User: The target is a nuclear transport factor 2 family protein from Paracoccus: MQIFLKDSHAYPGCRADLPGDPPAAGTDVVLSFADGIEAPGRLSPTAEGLRLVIASYRTAAGTPIAPKAWLLRRDDAGWKIAARLPDPA
The starting binder is a nanobody: QVQLVESGGGLVQAGGSLRLSCAASGFTGRVWRMEWYRQAPGKEREGVARIRMAGHGTRYADSVKGRFTISRDNAKNTVYLQMNSLKPEDTAVYYCNVDVVSGRMNLESYWGQGTQVTVSA

The predicted pose of the binder on its target:
């Protein structure tokens, strides 16, 4: 499963494309940023939407980014990052 | 501990072929991506071919497109580089690089010790 973010980094409000139905259980994903950077991720259902964990990666400029967790929610325009969640343990 | 075992290097005439292998073992987590790099004397290390371990995600340097093919065997955590139509400019030490995803979602990168490829005119 591949998830596409509509920008070169993740933040609350960033749009995301999820092909097909959300998974019913925790699922490994390929996360693609708008600039073509790819990172491993994990998508899990929650009571409030989907928990997306993005693994550590390096940006196009080479900057290291630590693992982070995000809440995805669906609205009329599709999926977006609604909030930052506590960092993955 | 993580081990990368590279093999298949050697001396070959221009126009010939070689097949490199890299087997990864001893890691915790799952392999995200495997890549071949090369470094010629006096030059910086450059990416040659990359394969993502899930889905379709291969990439090649422009200088090797159409001549080199990267492939994988997920059951063995092994990647192969088929090198055809070799040229003297392909002469380099070839390094295997492996990115592993740990249980804490950290990407950890490991390097092999390299295998020499020498292409004579």
């Amino acid at each position: 499963m591949q998830i596409f973010l509509k920008d070169s980094h993740a933040y609350p409000g960033c749009r995301a494309d999820l092909p097909g139905d959300p998974p019913a259980a925790g699922t490994d994903v390929v996360l693609s940023f708008a600039d073509g950077i790819e990172a491993p991720g994990r998508l899990s259902p929650t009571a409030e939407g989907l928990r997306l964990v993005i693994a550590s990666y390096r940006t196009a400029a080479g900057t290291p980014i630590a693992p982070k967790a995000w809440l995805l929610r669906r609205d009329d325009a599709g999926w977006k990052i609604a909030a930052r969640l506590p960092d993955p343990a | 501990q993580v081990q990368l075992v590279e093999s298949g290097g050697g001396l070959v005439q221009a126009g010939g072929s070689l097949r490199l292998s890299c087997a990864a073992s001893g890691f915790t987590g799952r392999v995200w991506r495997m890549e071949w790099y090369r470094q010629a004397p006096g030059k910086e290390r450059e990416g040659v071919a990359r394969i993502r371990m899930a889905g379709h995600g291969t990439r090649y340097a422009d200088s090797v497109k159409g001549r080199f093919t990267i492939s994988r065997d997920n059951a063995k955590n092994t990647v192969y580089l088929q090198m055809n139509s070799l040229k003297p400019e392909d002469t380099a030490v070839y390094y295997c690089n492996v990115d592993v995803v740990s249980g804490r979602m950290n990407l950890e990168s490991y390097w092999g010790q390299g295998t020499q490829v020498t292409v004579s005119a």
Where do they meet?

Expert: The site spans target strands, including Asp28 to Val30 and Glu38 to Arg42, and loop residues such as Ala55, Ser56 and Pro67. Numbering runs sequentially along each chain, without an antibody scheme. All structures and outcomes here come from a prediction model and may differ from real binding. Each mutant is compared with the template, the best design so far.

User: What happens with Arg30→Lys in the binder's CDR1 and Arg52→Ala in CDR2?

Expert: The mutant scores far below the template. These arginines form salt bridges with the target's Asp28 and Glu38, respectively. Lysine keeps a charge with less reach and alanine has none, but no reliable pose emerges to show which loss matters.

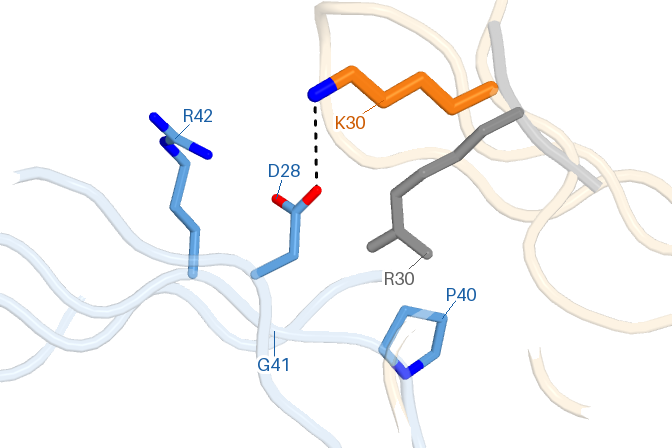
Arg30→Lys near target Asp28 and Pro40, with the old side chain gray, the new one orange and target residues blue. Only one of the repeated predictions is pictured each time, with dashes for its possible hydrogen bonds; a bond that most other predictions lack is treated as absent in the text.

User: And Met105→Gln with Asn106→Arg, in CDR3?

Expert: The pair is predicted to diminish binding sharply. Met105 lies against the target's Gly41, Val53 and Ala55, with a backbone hydrogen bond to Ser56, while Asn106 only grazes the target. Polar glutamine may suit that nonpolar patch poorly, though the mutant's placement is uncertain.

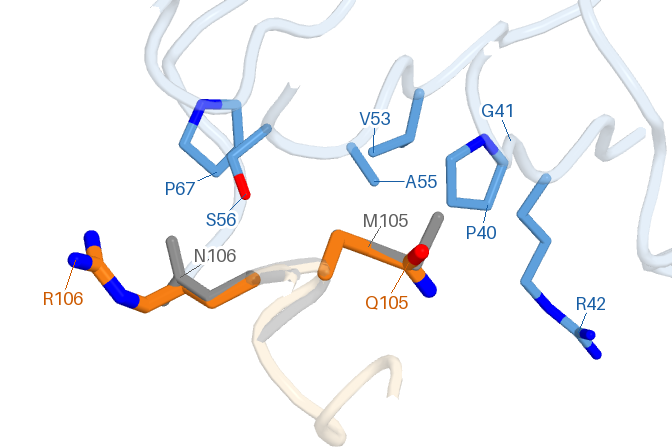
Met105→Gln and Asn106→Arg beside target Val53, Ala55, Ser56 and Pro67.

User: What about Arg104→Lys with Met105→Arg?

Expert: This comes out far behind in the prediction, again without a dependable pose. Arg104 normally rests on the target's Ala89. A charge in Met105's nonpolar patch is a plausible cost, but the swaps cannot be separated.

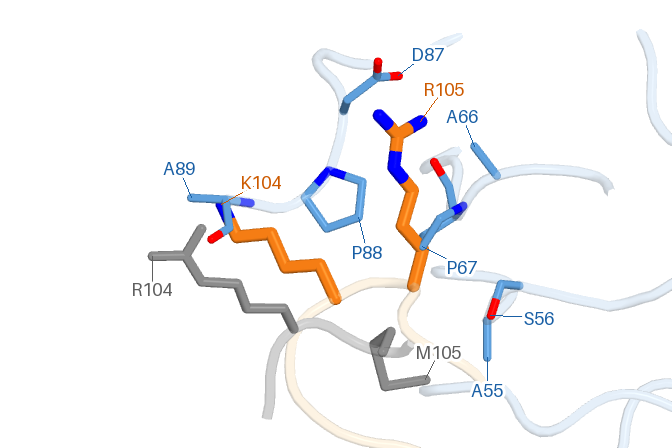
Arg104→Lys and Met105→Arg laid onto the template's pose, near target Ala55, Ser56 and Ala89.

User: How do Asn106→Leu and Leu107→Ser fare?

Expert: They score about level with the template. Leu106 reaches the target's Pro67. Ser107 gives up leucine's packing on Pro40 and Ser56, but adds a hydrogen bond to the Ser56 backbone. Elsewhere, binder Arg33 pairs with Glu38 and Arg104 leaves Ala89. Gains and losses may cancel, and the template stays.

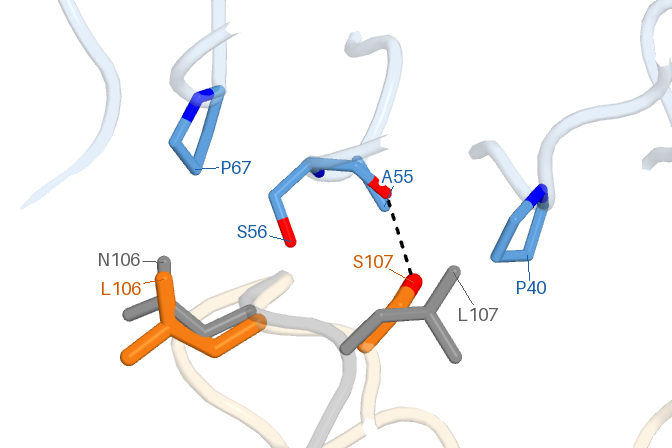
Asn106→Leu and Leu107→Ser with target Pro40, Ser56 and Pro67.

User: What does Arg104→Trp do?

Expert: It scores far below the template. A bulky, rigid ring replaces the flexible side chain touching target Ala89. Crowding is possible, but with no trustworthy pose, the contacts cannot explain the drop.

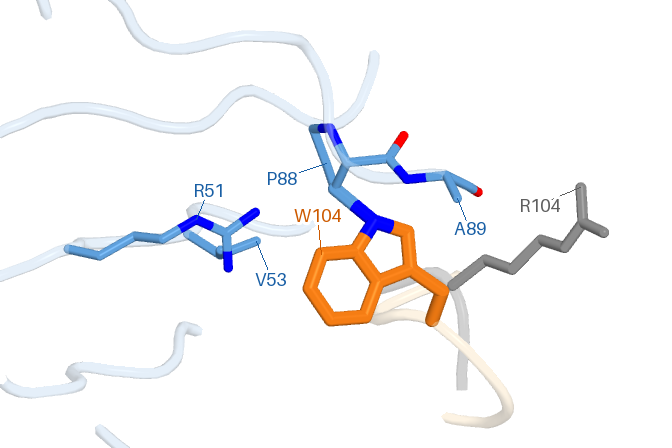
Arg104→Trp near target Val53, Pro88 and Ala89.

User: And Asn106→Tyr with Leu107→Thr?

Expert: These are predicted to boost binding, and both enter the template. Tyr106 lays its ring against the target's Ser56 and Pro67. Thr107 keeps leucine's Pro40 contact and backbone bond to Ser56, while adding hydrogen bonds to that serine's backbone and side chain. Having both a methyl and a hydroxyl may suit this mixed surface.

Binder Arg33 and Arg50 also gain salt bridges to Glu38, Arg52 bonds to Gln2, and Arg104 slips off Ala89. Neither swap can take sole credit.

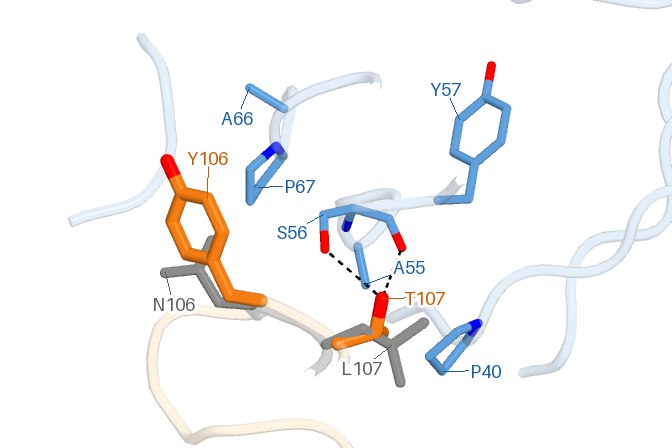
Asn106→Tyr and Leu107→Thr beside target Pro40, Ser56 and Pro67.

User: What about Arg52→Tyr?

Expert: It comes out ahead in the prediction and joins the template. Tyrosine keeps the contact with target Val30 and trades the Glu38 salt bridge for ring packing and a hydrogen bond. Binder Arg59 takes over the bond to Gln2. With Arg33 and Arg50 already pairing with Glu38, a neutral partner may be more useful than another charge.

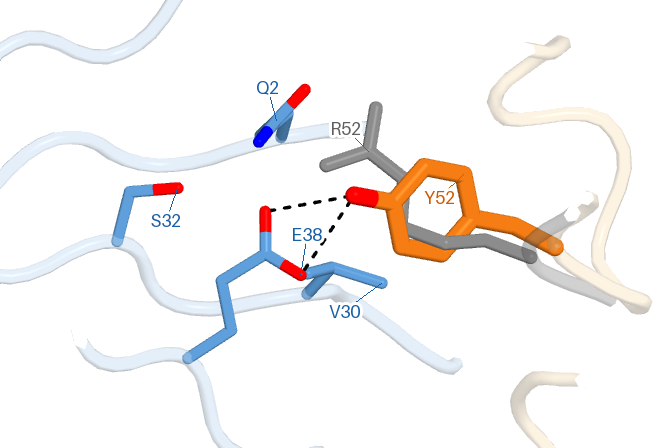
Arg52→Tyr with target Gln2, Val30 and Glu38.

User: How about Val101→Met with Arg104→Ile, in CDR3?

Expert: The mutant scores below the template. Met101 touches target Pro40 just as valine does, and Ile104 settles on Pro88 and Ala89, but binder Trp32 loses Val30. The larger residue at 101 may disturb the central packing, although either swap could be responsible.

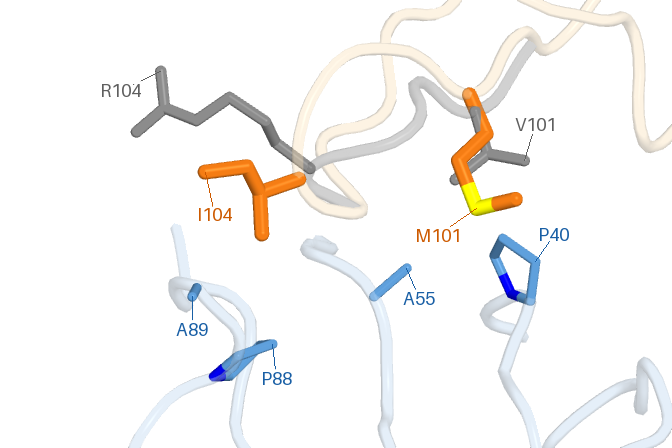
Val101→Met and Arg104→Ile near target Pro40, Pro88 and Ala89.

User: What does Tyr52→Asp do?

Expert: It is predicted to diminish binding. Tyrosine's packing and hydrogen bond give way to a negative charge beside the target's Glu38, which probably repels it. Binder Trp32 also loses Glu38, and Arg59 loses Gln2.

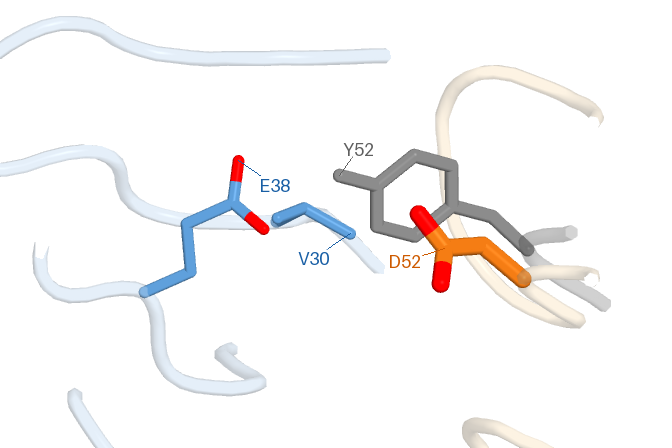
Tyr52→Asp beside target Val30 and Glu38.

User: And Tyr52→Val with Thr107→Leu?

Expert: Together they fall far behind in the prediction. Val52 finds no lasting contact with the target. Leu107 keeps Pro40 and the backbone bond to Ser56, but lacks the hydroxyl for threonine's other bonds. Binder Arg59 moves from Gln2 to Glu38. Weakening two parts of the interface at once may explain the size of the drop.

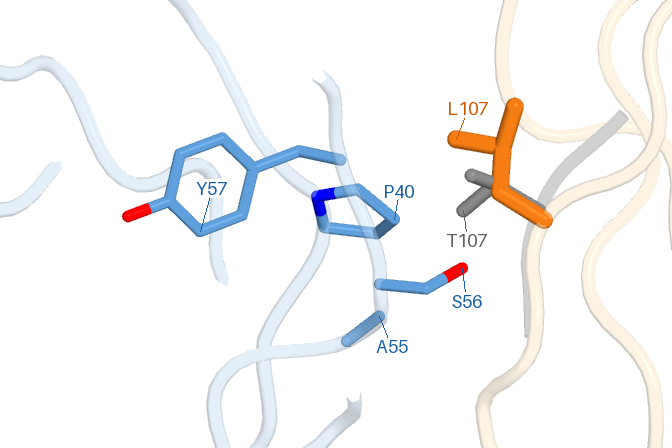
Thr107→Leu with target Pro40, Ser56 and Tyr57.

User: What happens with Val101→Trp?

Expert: It scores far below the template. Tryptophan adds target Asp28 to valine's Pro40 contact, but the whole binder shifts. Arg33 and Arg50 lose their Glu38 salt bridges, Arg33 ends up near the target's like-charged Arg58, and Tyr52 leaves Val30. The space over Pro40 seems too tight for such a ring.

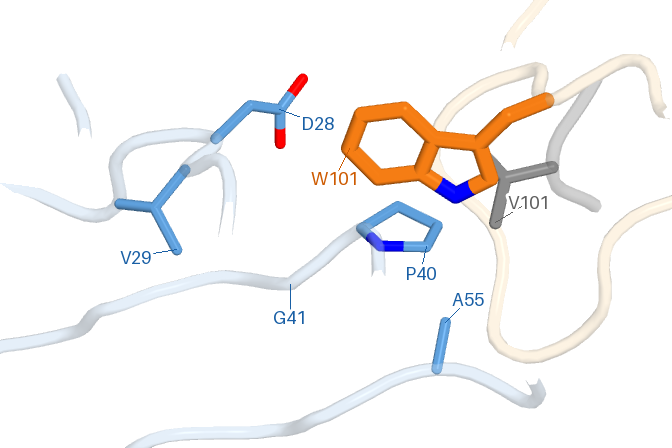
Val101→Trp near target Asp28, Pro40 and Gly41.

User: What about Arg30→His with Tyr52→Lys?

Expert: The prediction puts this mutant behind. Histidine, shorter and mostly uncharged, only brushes the target's Asp28, so that salt bridge disappears. Lys52 touches Val30, pairs with Glu38 and bonds to Gln2 in place of binder Arg59, but gives up the ring's packing on Glu38. Both swaps may contribute.

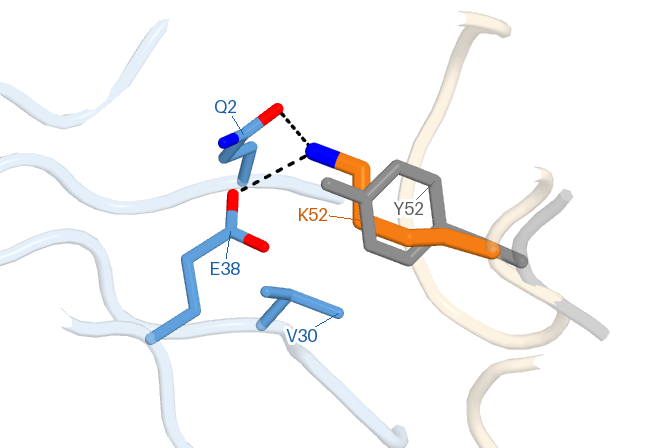
Tyr52→Lys with target Gln2, Val30 and Glu38.

User: How do Tyr52→Asn and Arg104→Ser fare?

Expert: Predicted binding is essentially unchanged, so the template stays. Asn52 preserves the contact with target Val30 and a neutral hydrogen bond to Glu38, perhaps the main things tyrosine supplies. Binder Ala54 gains Gln2 and Val30, while Arg59 loses Gln2. Ser104, like the arginine, merely skims Pro67 and Ala89.

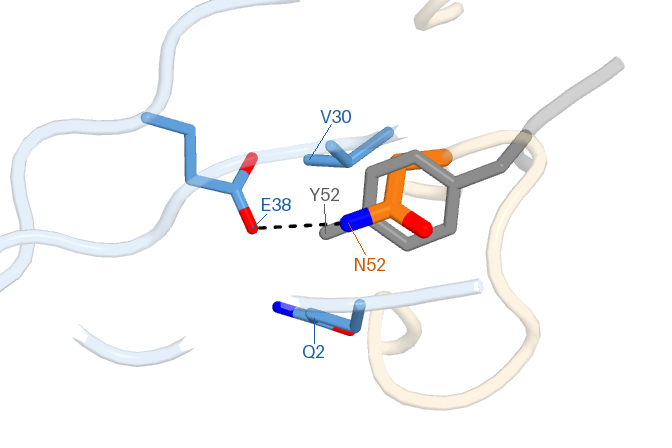
Tyr52→Asn beside target Gln2, Val30 and Glu38.

User: And Ala54→Ile in CDR2, with Arg104→Ser?

Expert: This scores above the template, and both swaps carry forward. Alanine hardly reaches the target's Asp28, whereas isoleucine nestles against Asp28, Val29, Val30 and Pro40. Ser104 only grazes Pro67. Covering that largely nonpolar patch is a likely source of the gain, though no mutant has Ile54 alone.

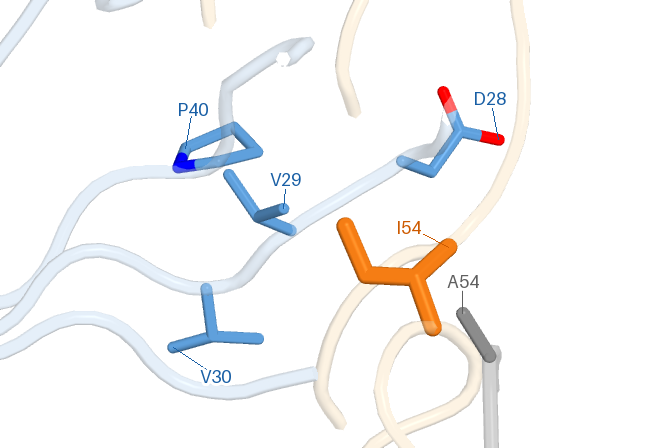
Ala54→Ile with target Asp28, Val29, Val30 and Pro40.

User: What does Tyr52→Lys do by itself?

Expert: It is predicted to diminish binding. Lysine again reaches the target's Gln2, Val30 and Glu38, but the ring is gone, binder Ile54 loses Pro40, and Arg59 loses Gln2. As with arginine, a salt bridge here seems worth less than tyrosine's fit.

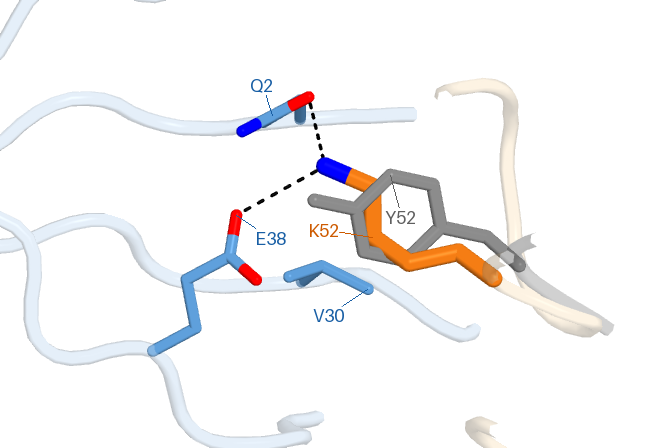
Tyr52→Lys near target Gln2, Val30 and Glu38.

User: What about Tyr52→Ala with Tyr106→Phe?

Expert: The pair comes out behind in the prediction. Ala52 is too short to hold the target's Val30 or Glu38, and Phe106 keeps Pro67 but loses Ser56. Binder Ile54 and Arg59 again let go of Pro40 and Gln2. The cost of removing the hydroxyl at 106 cannot be judged separately.

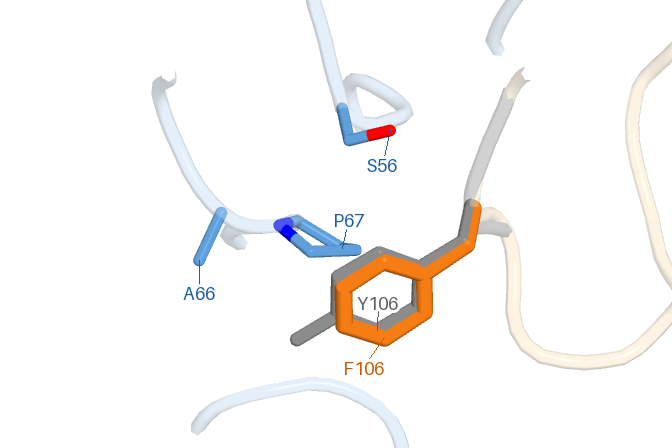
Tyr106→Phe beside target Ser56, Ala66 and Pro67.

User: Which design is best overall?

Expert: The one carrying Arg52→Tyr, Ala54→Ile, Arg104→Ser, Asn106→Tyr and Leu107→Thr. It scores far above the start, with a confidently predicted interface: QVQLVESGGGLVQAGGSLRLSCAASGFTGRVWRMEWYRQAPGKEREGVARIYMIGHGTRYADSVKGRFTISRDNAKNTVYLQMNSLKPEDTAVYYCNVDVVSGSMYTESYWGQGTQVTVSA

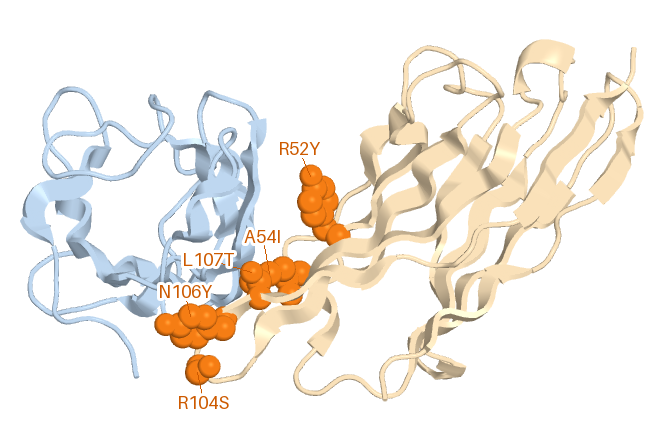
The final complex, with the target pale blue, the binder pale orange and side chains that differ from the start as orange spheres.

User: So what does this target want from a binder?

Expert: The predictions favor nonpolar cover over the target's Val30 and Pro40, supplied by binder Trp32, Ile54 and a compact Val101. Positive side chains meet the nearby acids: Arg30 pairs with Asp28, and Arg33, Arg50 and Arg59 with Glu38. Position 52 does best with a neutral residue that touches Val30 and hydrogen-bonds to Glu38, such as tyrosine or possibly asparagine.

In CDR3, they favor nonpolar Met105 against Val53 and Ala55, Tyr106 against Ser56 and Pro67, and a small hydroxyl-bearing Thr107 bonding to Ser56. Position 104 can be as small as serine.

They argue against tryptophan at 101 or 104, and against aspartate, lysine or arginine at 52. Less certainly, since these swaps come in pairs, they also disfavor replacing Arg30, putting a polar or charged residue at 105, or leaving only a small nonpolar side chain at 52.